Q: The target is a DUF427 domain-containing protein from Actinomycetota: MTKAVFDGVVLAESDDVKVVEGMTYFPLESLTEGVLLDSPTTSRCVWKGKARYWHVQGKSEIATDAAFAYEKPWPLARRLVSDRVAFWQGVEVVED

The starting nanobody, numbered sequentially rather than by an antibody scheme, is: QVQLQESGGGLVQPGGSLRLSCAASGFTISDYAMSWVRQAPGEGREWVSSINSGGSRTYYADSVKGRFTIARDNVKNTLYLLMDSLKSDDTAVYYCARFDPGDGERSWGQGTQVTVSS

The two are predicted to dock like this:
Amino acid sequence: MTKAVFDGVVLAESDDVKVVEGMTYFPLESLTEGVLLDSPTTSRCVWKGKARYWHVQGKSEIATDAAFAYEKPWPLARRLVSDRVAFWQGVEVVED
Amino acid sequence: QVQLQESGGGLVQPGGSLRLSCAASGFTISDYAMSWVRQAPGEGREWVSSINSGGSRTYYADSVKGRFTIARDNVKNTLYLLMDSLKSDDTAVYYCARFDPGDGERSWGQGTQVTVSS
């Protein structure tokens, strides 16, 4: 069981994660409700495509742009990152 | 017992202003990031704005950025949403919310109705 945790809040928990380039991707359905806050931030990856970002809700803090997803991934990335969210910037990923 | 009570809503013309308040009891808001969320008729809840526990960082949905201001008064245990340049699309019930650690449940109140025009 893999969990993503930020500031005392469990953001996601799943047995079905993918690790791509050192980032752990969680299924969208494993997200805790309300932990992702809309952000206008995007970026582009040369082989995964365009990433969309969210701010991440903690108990006392909010982590700016600490979650991202590839909503329309390029062909090589599809089976790895489709319908998944990854976390960075202060989000801890732990395994039981 | 955690309680949140929103107030300050009402009927206002487009371009008008309102100040919403959220009185908290049963916990100290200074320990928590706080949020405003709204729900229009027939729609799901939409995140509006958040503020961290210290008040040093504020966040806004694109639809309200530049028009709404979130603020907190930790001494009065109260959260505010200052709304300017209101539009018909802002018509909704507005809730303040606190995120519970660990399980993702949120505490919120009954909400306050904001109605813009006609």

A: None of these binders has been made or assayed, so every structure and outcome is a prediction.

Q: What does P101V do in the binder's CDR3?

A: P101 rests against the target's K59. The edit is predicted to be advantageous, and this variant becomes the template, the running best on which further edits are made. Valine lies against the same lysine, so the contacts don't explain the gain. Removing proline's ring may let the loop settle more comfortably.

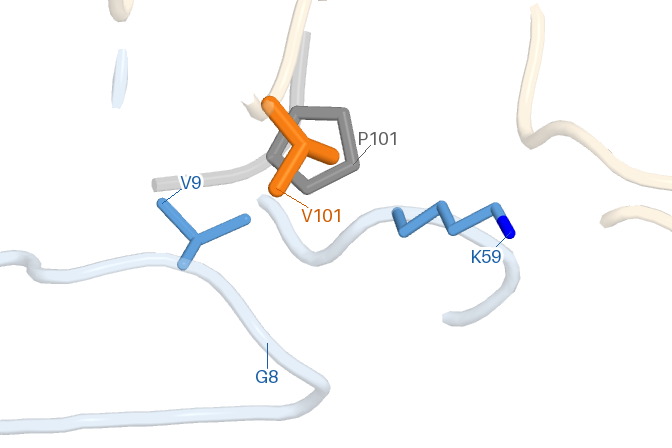
P101V is shown near target G8, V9 and K59, with the old side chain gray, the new one orange and target residues blue. Each close-up shows one of several predicted models, with close polar atoms joined by dashes; the discussion ignores those that don't recur across predictions.

Q: What about S50V, in CDR2?

A: S50 grazes the target's L37, Q57 and I62. Valine here is predicted to be severely damaging, and the template keeps serine. V50 presses on target I62, but binder A33 loses its contact with that residue, and binder Y59 loses its hydrogen bond to the I62 backbone. The extra bulk probably disturbs how these neighbors fit around the isoleucine.

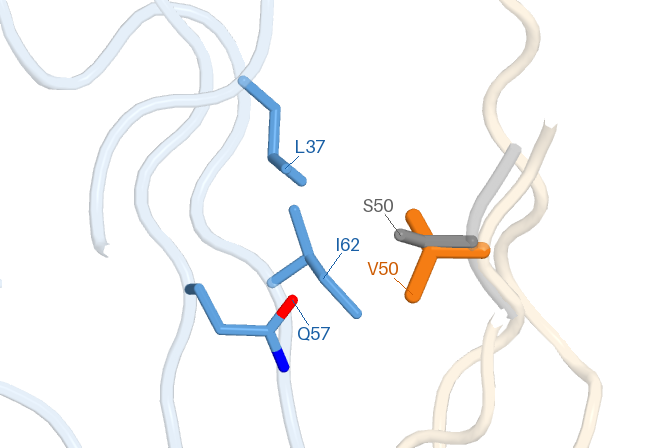
S50V is shown with target L37, Q57 and I62.

Q: How does A33P fare in CDR1?

A: A33 makes a backbone-to-backbone hydrogen bond with target K59 and nestles against target S60 and I62. The prediction is that proline is highly damaging, so it is dropped. The variant cannot be placed reliably on the target, leaving no new contacts to describe. Proline lacks an amide hydrogen and restricts the backbone, and either could spoil the pairing with K59.

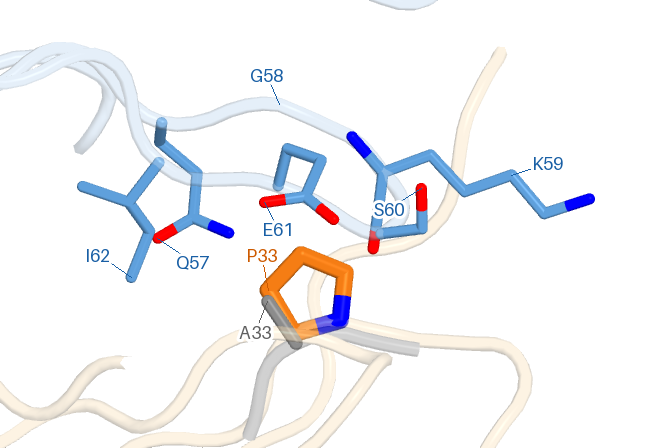
A33P is laid onto the template's pose, beside target residues Q57 through I62.

Q: And R106L, in CDR3?

A: R106 only brushes the target's G34. Leucine is predicted to be advantageous and joins V101 in the template. It too makes only glancing contact with G34 in this variant, so no new interaction accounts for the result. Perhaps a shorter, uncharged side chain sits more easily beside a glycine, which offers arginine no counter-charge.

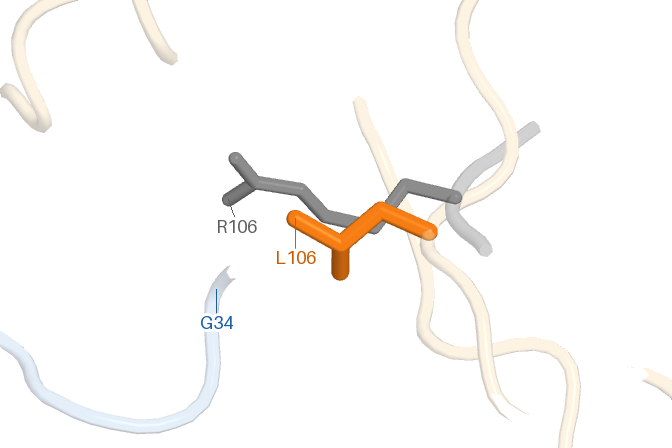
R106L is shown beside target G34.

Q: What happens with F99I, in the same loop?

A: In the template, F99 lies against the target's V9, T32, V35 and Q57. Isoleucine is predicted to be tolerated, with no real change, so phenylalanine stays. I99 keeps only V9 and Q57, and binder Y59 stops packing against target T64. Meanwhile, binder R45 gains a salt bridge with target E33, and binder G102 gains backbone hydrogen bonds with target G8 and V10. These losses and gains may cancel.

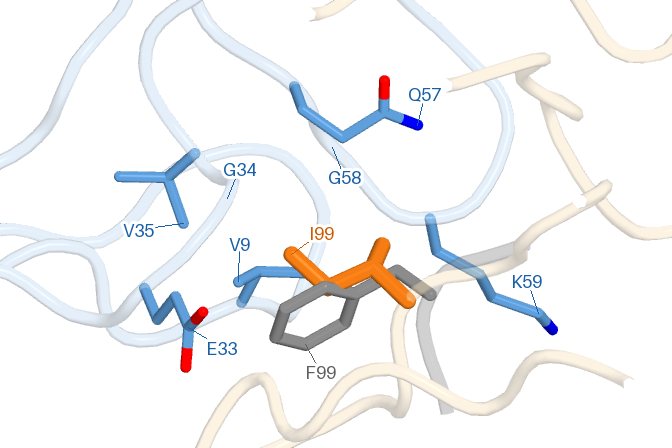
F99I is shown among target residues including V9, V35 and Q57.

Q: What does A33F do?

A: This replaces the alanine that pairs with the target's K59 backbone and touches its S60 and I62. A severely damaging effect is predicted, and alanine remains. No dependable bound arrangement emerges for the variant. With the two backbones so close, there is probably too little room for an aromatic ring.

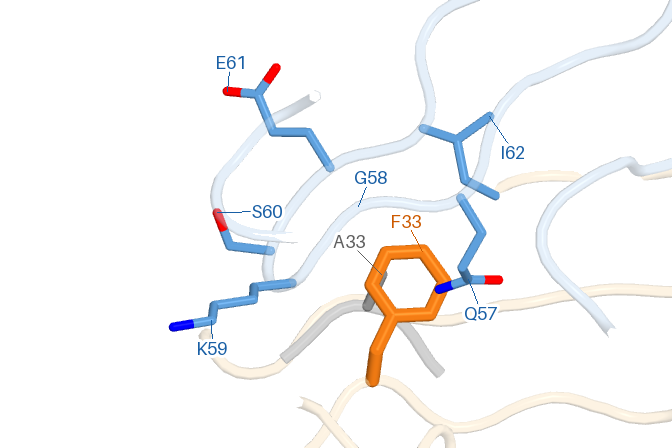
A33F is shown with the target stretch from Q57 to I62.

Q: How about S53R, in CDR2?

A: S53 sits against target S60 and makes two hydrogen bonds to its backbone, one from the main chain and one from the hydroxyl. Arginine is predicted to be tolerated, but with no advantage it isn't carried forward. R53 loses the hydroxyl's bond while keeping the packing and the main-chain bond, which suggests that the backbone does the important work here.

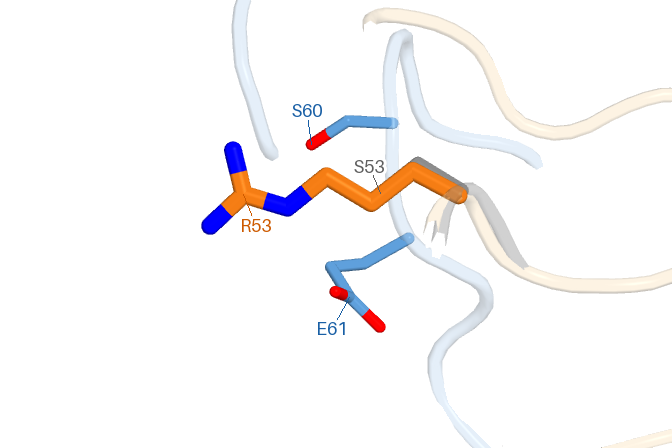
S53R is shown next to target S60 and E61.

Q: What comes of S35G, in CDR1?

A: S35 has just a faint contact with the target's Q57. Glycine is predicted to be very damaging, so the template holds on to serine. G35 makes no persistent contact with the target, but so small a loss hardly explains so large an effect. Glycine may loosen the binder's own strand or leave a gap beneath its binding loops.

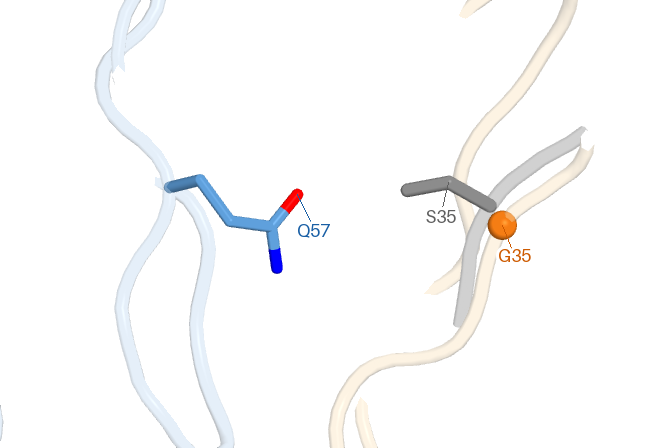
S35G is shown with target Q57.

Q: And Y32K, also in CDR1?

A: Y32 leans on the target's K59. This edit is predicted to be strongly damaging and is left out. K32 merely skims target K59 and S60. An aromatic ring gives a lysine a broad surface to lie on, so the likely cost is the loss of that surface, perhaps worsened by putting two positive charges close together.

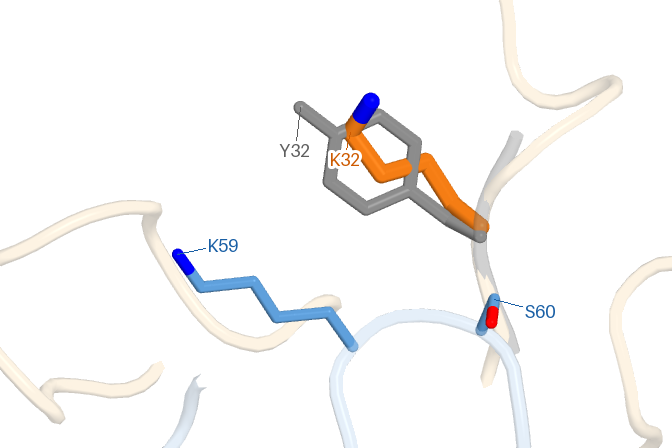
Y32K is shown alongside target K59 and S60.

Q: What is the effect of G104N, in CDR3?

A: G104 makes only marginal contact with target T32. Asparagine is predicted to be highly advantageous, and it enters the template alongside V101 and L106. N104 fits against target V10, hydrogen-bonds to that residue's backbone and makes another hydrogen bond to T32. An amide can both donate and accept hydrogen bonds, so it plausibly anchors CDR3 to polar groups that glycine couldn't reach.

The binder's framework residue R45 also gains a salt bridge with target E33. That bridge appears with F99I too, without a net benefit, so its share in the gain is uncertain.

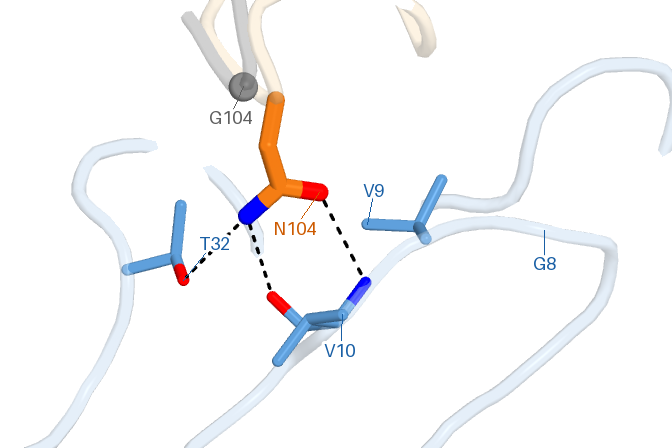
G104N is shown with target G8, V9, V10 and T32.

Q: How does S50N compare with that template?

A: There, S50 lightly touches the target's L37 and I62. The edit is predicted to be damaging, and serine stays. N50 packs against both residues and adds a hydrogen bond to target Q57, yet binder A33 loses its hold on I62. Valine causes the same loss, which suggests that a larger residue here, polar or not, makes its contacts at a neighbor's expense.

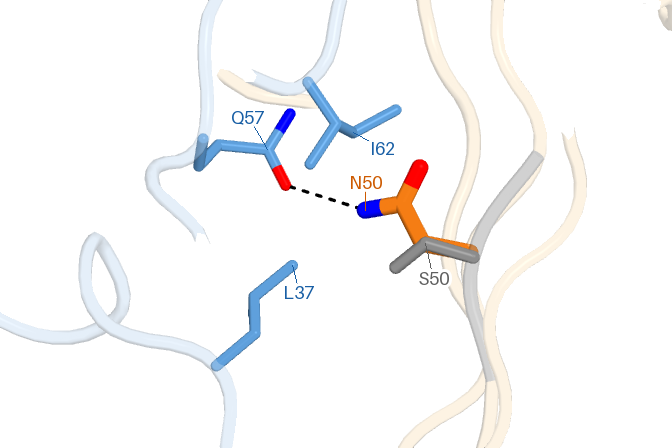
S50N is shown amid target L37, Q57 and I62.

Q: What about D31N, in CDR1?

A: D31 is at the fringe of the interface, scarcely reaching target K59 and S60. The prediction is a tolerated edit with essentially no effect, so the template is unchanged. N31 has the same faint contacts. Binder L106, which by now packs against target G34 in the template, loses that packing. The aspartate's charge seems to contribute little despite the nearby lysine.

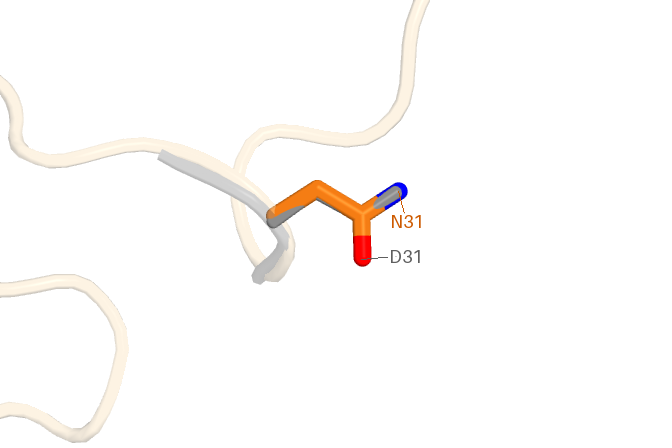
D31N is shown with no target residue close enough to be drawn.

Q: What does S53Q do?

A: The template's serine rests on target S60, bonding to its backbone through both main chain and hydroxyl. Glutamine is predicted to be tolerated, about level with the template, and isn't adopted. Like arginine, it preserves the packing and the main-chain bond, so the hydroxyl again looks dispensable.

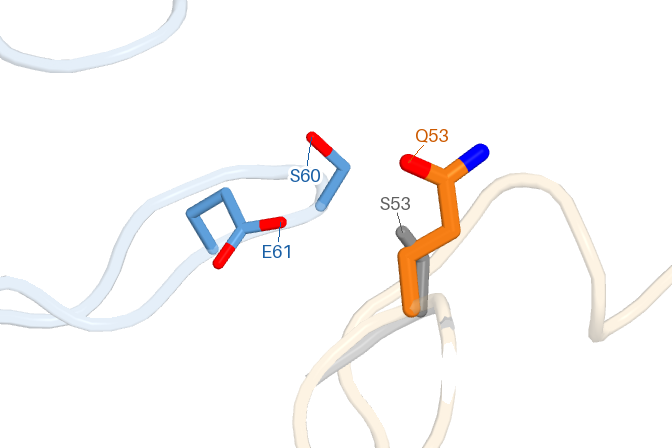
S53Q is shown near target S60 and E61.

Q: And Y32F?

A: Y32 is the CDR1 tyrosine lying against target K59. Phenylalanine is predicted to be neutral, and the template retains tyrosine. F32 contacts the same lysine. Taken with Y32K, this points to the ring as the useful part of the side chain, with little owed to its hydroxyl.

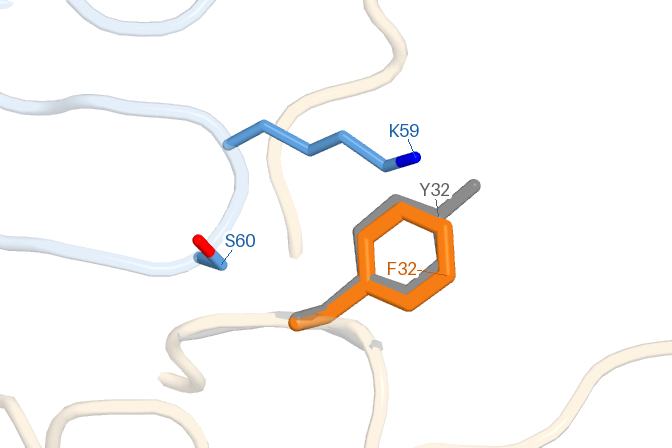
Y32F is shown with target K59 and S60.

Q: How does S53N turn out?

A: The edit replaces the serine that touches target S60 and bonds twice to its backbone. It is predicted to be tolerated without benefit, leaving the template as it is. N53 keeps the main-chain bond and the packing, while the hydroxyl's bond goes and binder L106 eases away from target G34. Serine, arginine, glutamine and asparagine all fare alike, as expected if the contact depends mainly on the backbone.

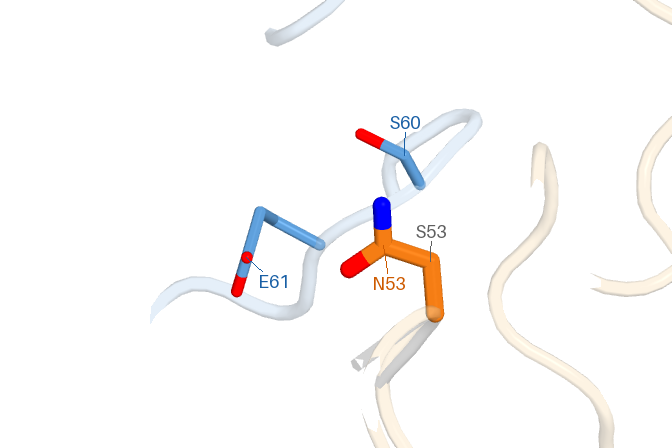
S53N is shown beside target S60 and E61.

Q: What happens with A33N?

A: A33 pairs with the backbone of target K59 and tucks against target S60 and I62. Asparagine is predicted to be damaging, so alanine is kept. N33 retains those contacts, adds hydrogen bonds to the backbones of target G58 and E61, and packs against E61. However, binder N52 loses both its hydrogen bond and its packing with E61, and binder Y59 loses its bond to the I62 backbone. The larger side chain seems to displace CDR2 contacts worth more than those it adds. Together with proline and phenylalanine, it suggests a tight site suited to a small residue with an ordinary backbone.

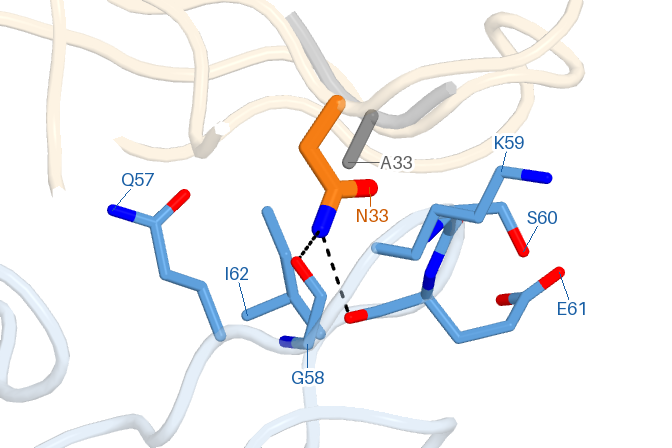
A33N is shown against target residues Q57 through I62.

Q: Which design is best overall?

A: The one carrying P101V+G104N+R106L, a combination of CDR3 edits predicted to be highly advantageous over the start: QVQLQESGGGLVQPGGSLRLSCAASGFTISDYAMSWVRQAPGEGREWVSSINSGGSRTYYADSVKGRFTIARDNVKNTLYLLMDSLKSDDTAVYYCARFDVGDNELSWGQGTQVTVSS

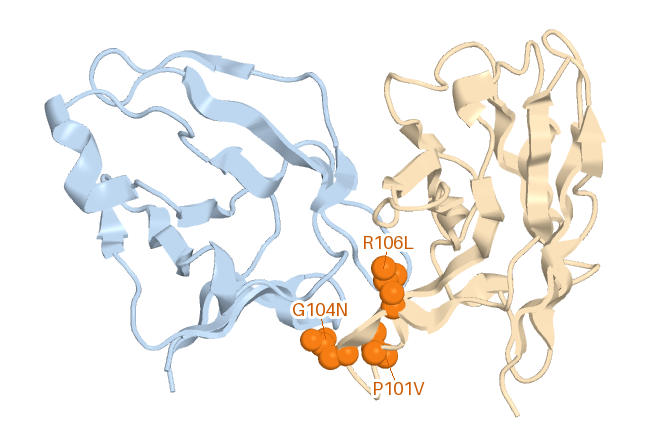
The whole final complex is shown with the target pale blue, the binder pale orange and the side chains changed by P101V+G104N+R106L as orange spheres.

Q: What does this target want from a binder?

A: The predictions favor a close fit along the target's loop from Q57 to I62, with binder positions 33 and 53 pairing backbone to backbone with target K59 and S60. They favor alanine at 33, an aromatic ring at 32 and serine at both 35 and 50, while 53 accepts varied polar side chains and 31 needs no charge. Around these, binder N52 bonds to target E61, binder Y59 lies across target H55, I62 and T64, and binder W47 covers target L37 and D38, though no variant edits those three binder residues.

In CDR3, the predictions favor a hydrophobic phenylalanine or isoleucine at 99 against target V9 and Q57, valine at 101, leucine at 106 and especially asparagine at 104, within hydrogen-bonding reach of target V10 and T32. They argue against proline or added bulk at binder position 33, larger residues at 50, glycine at 35 and lysine at 32, and against new hydrogen bonds that come at the cost of a neighbor's fit.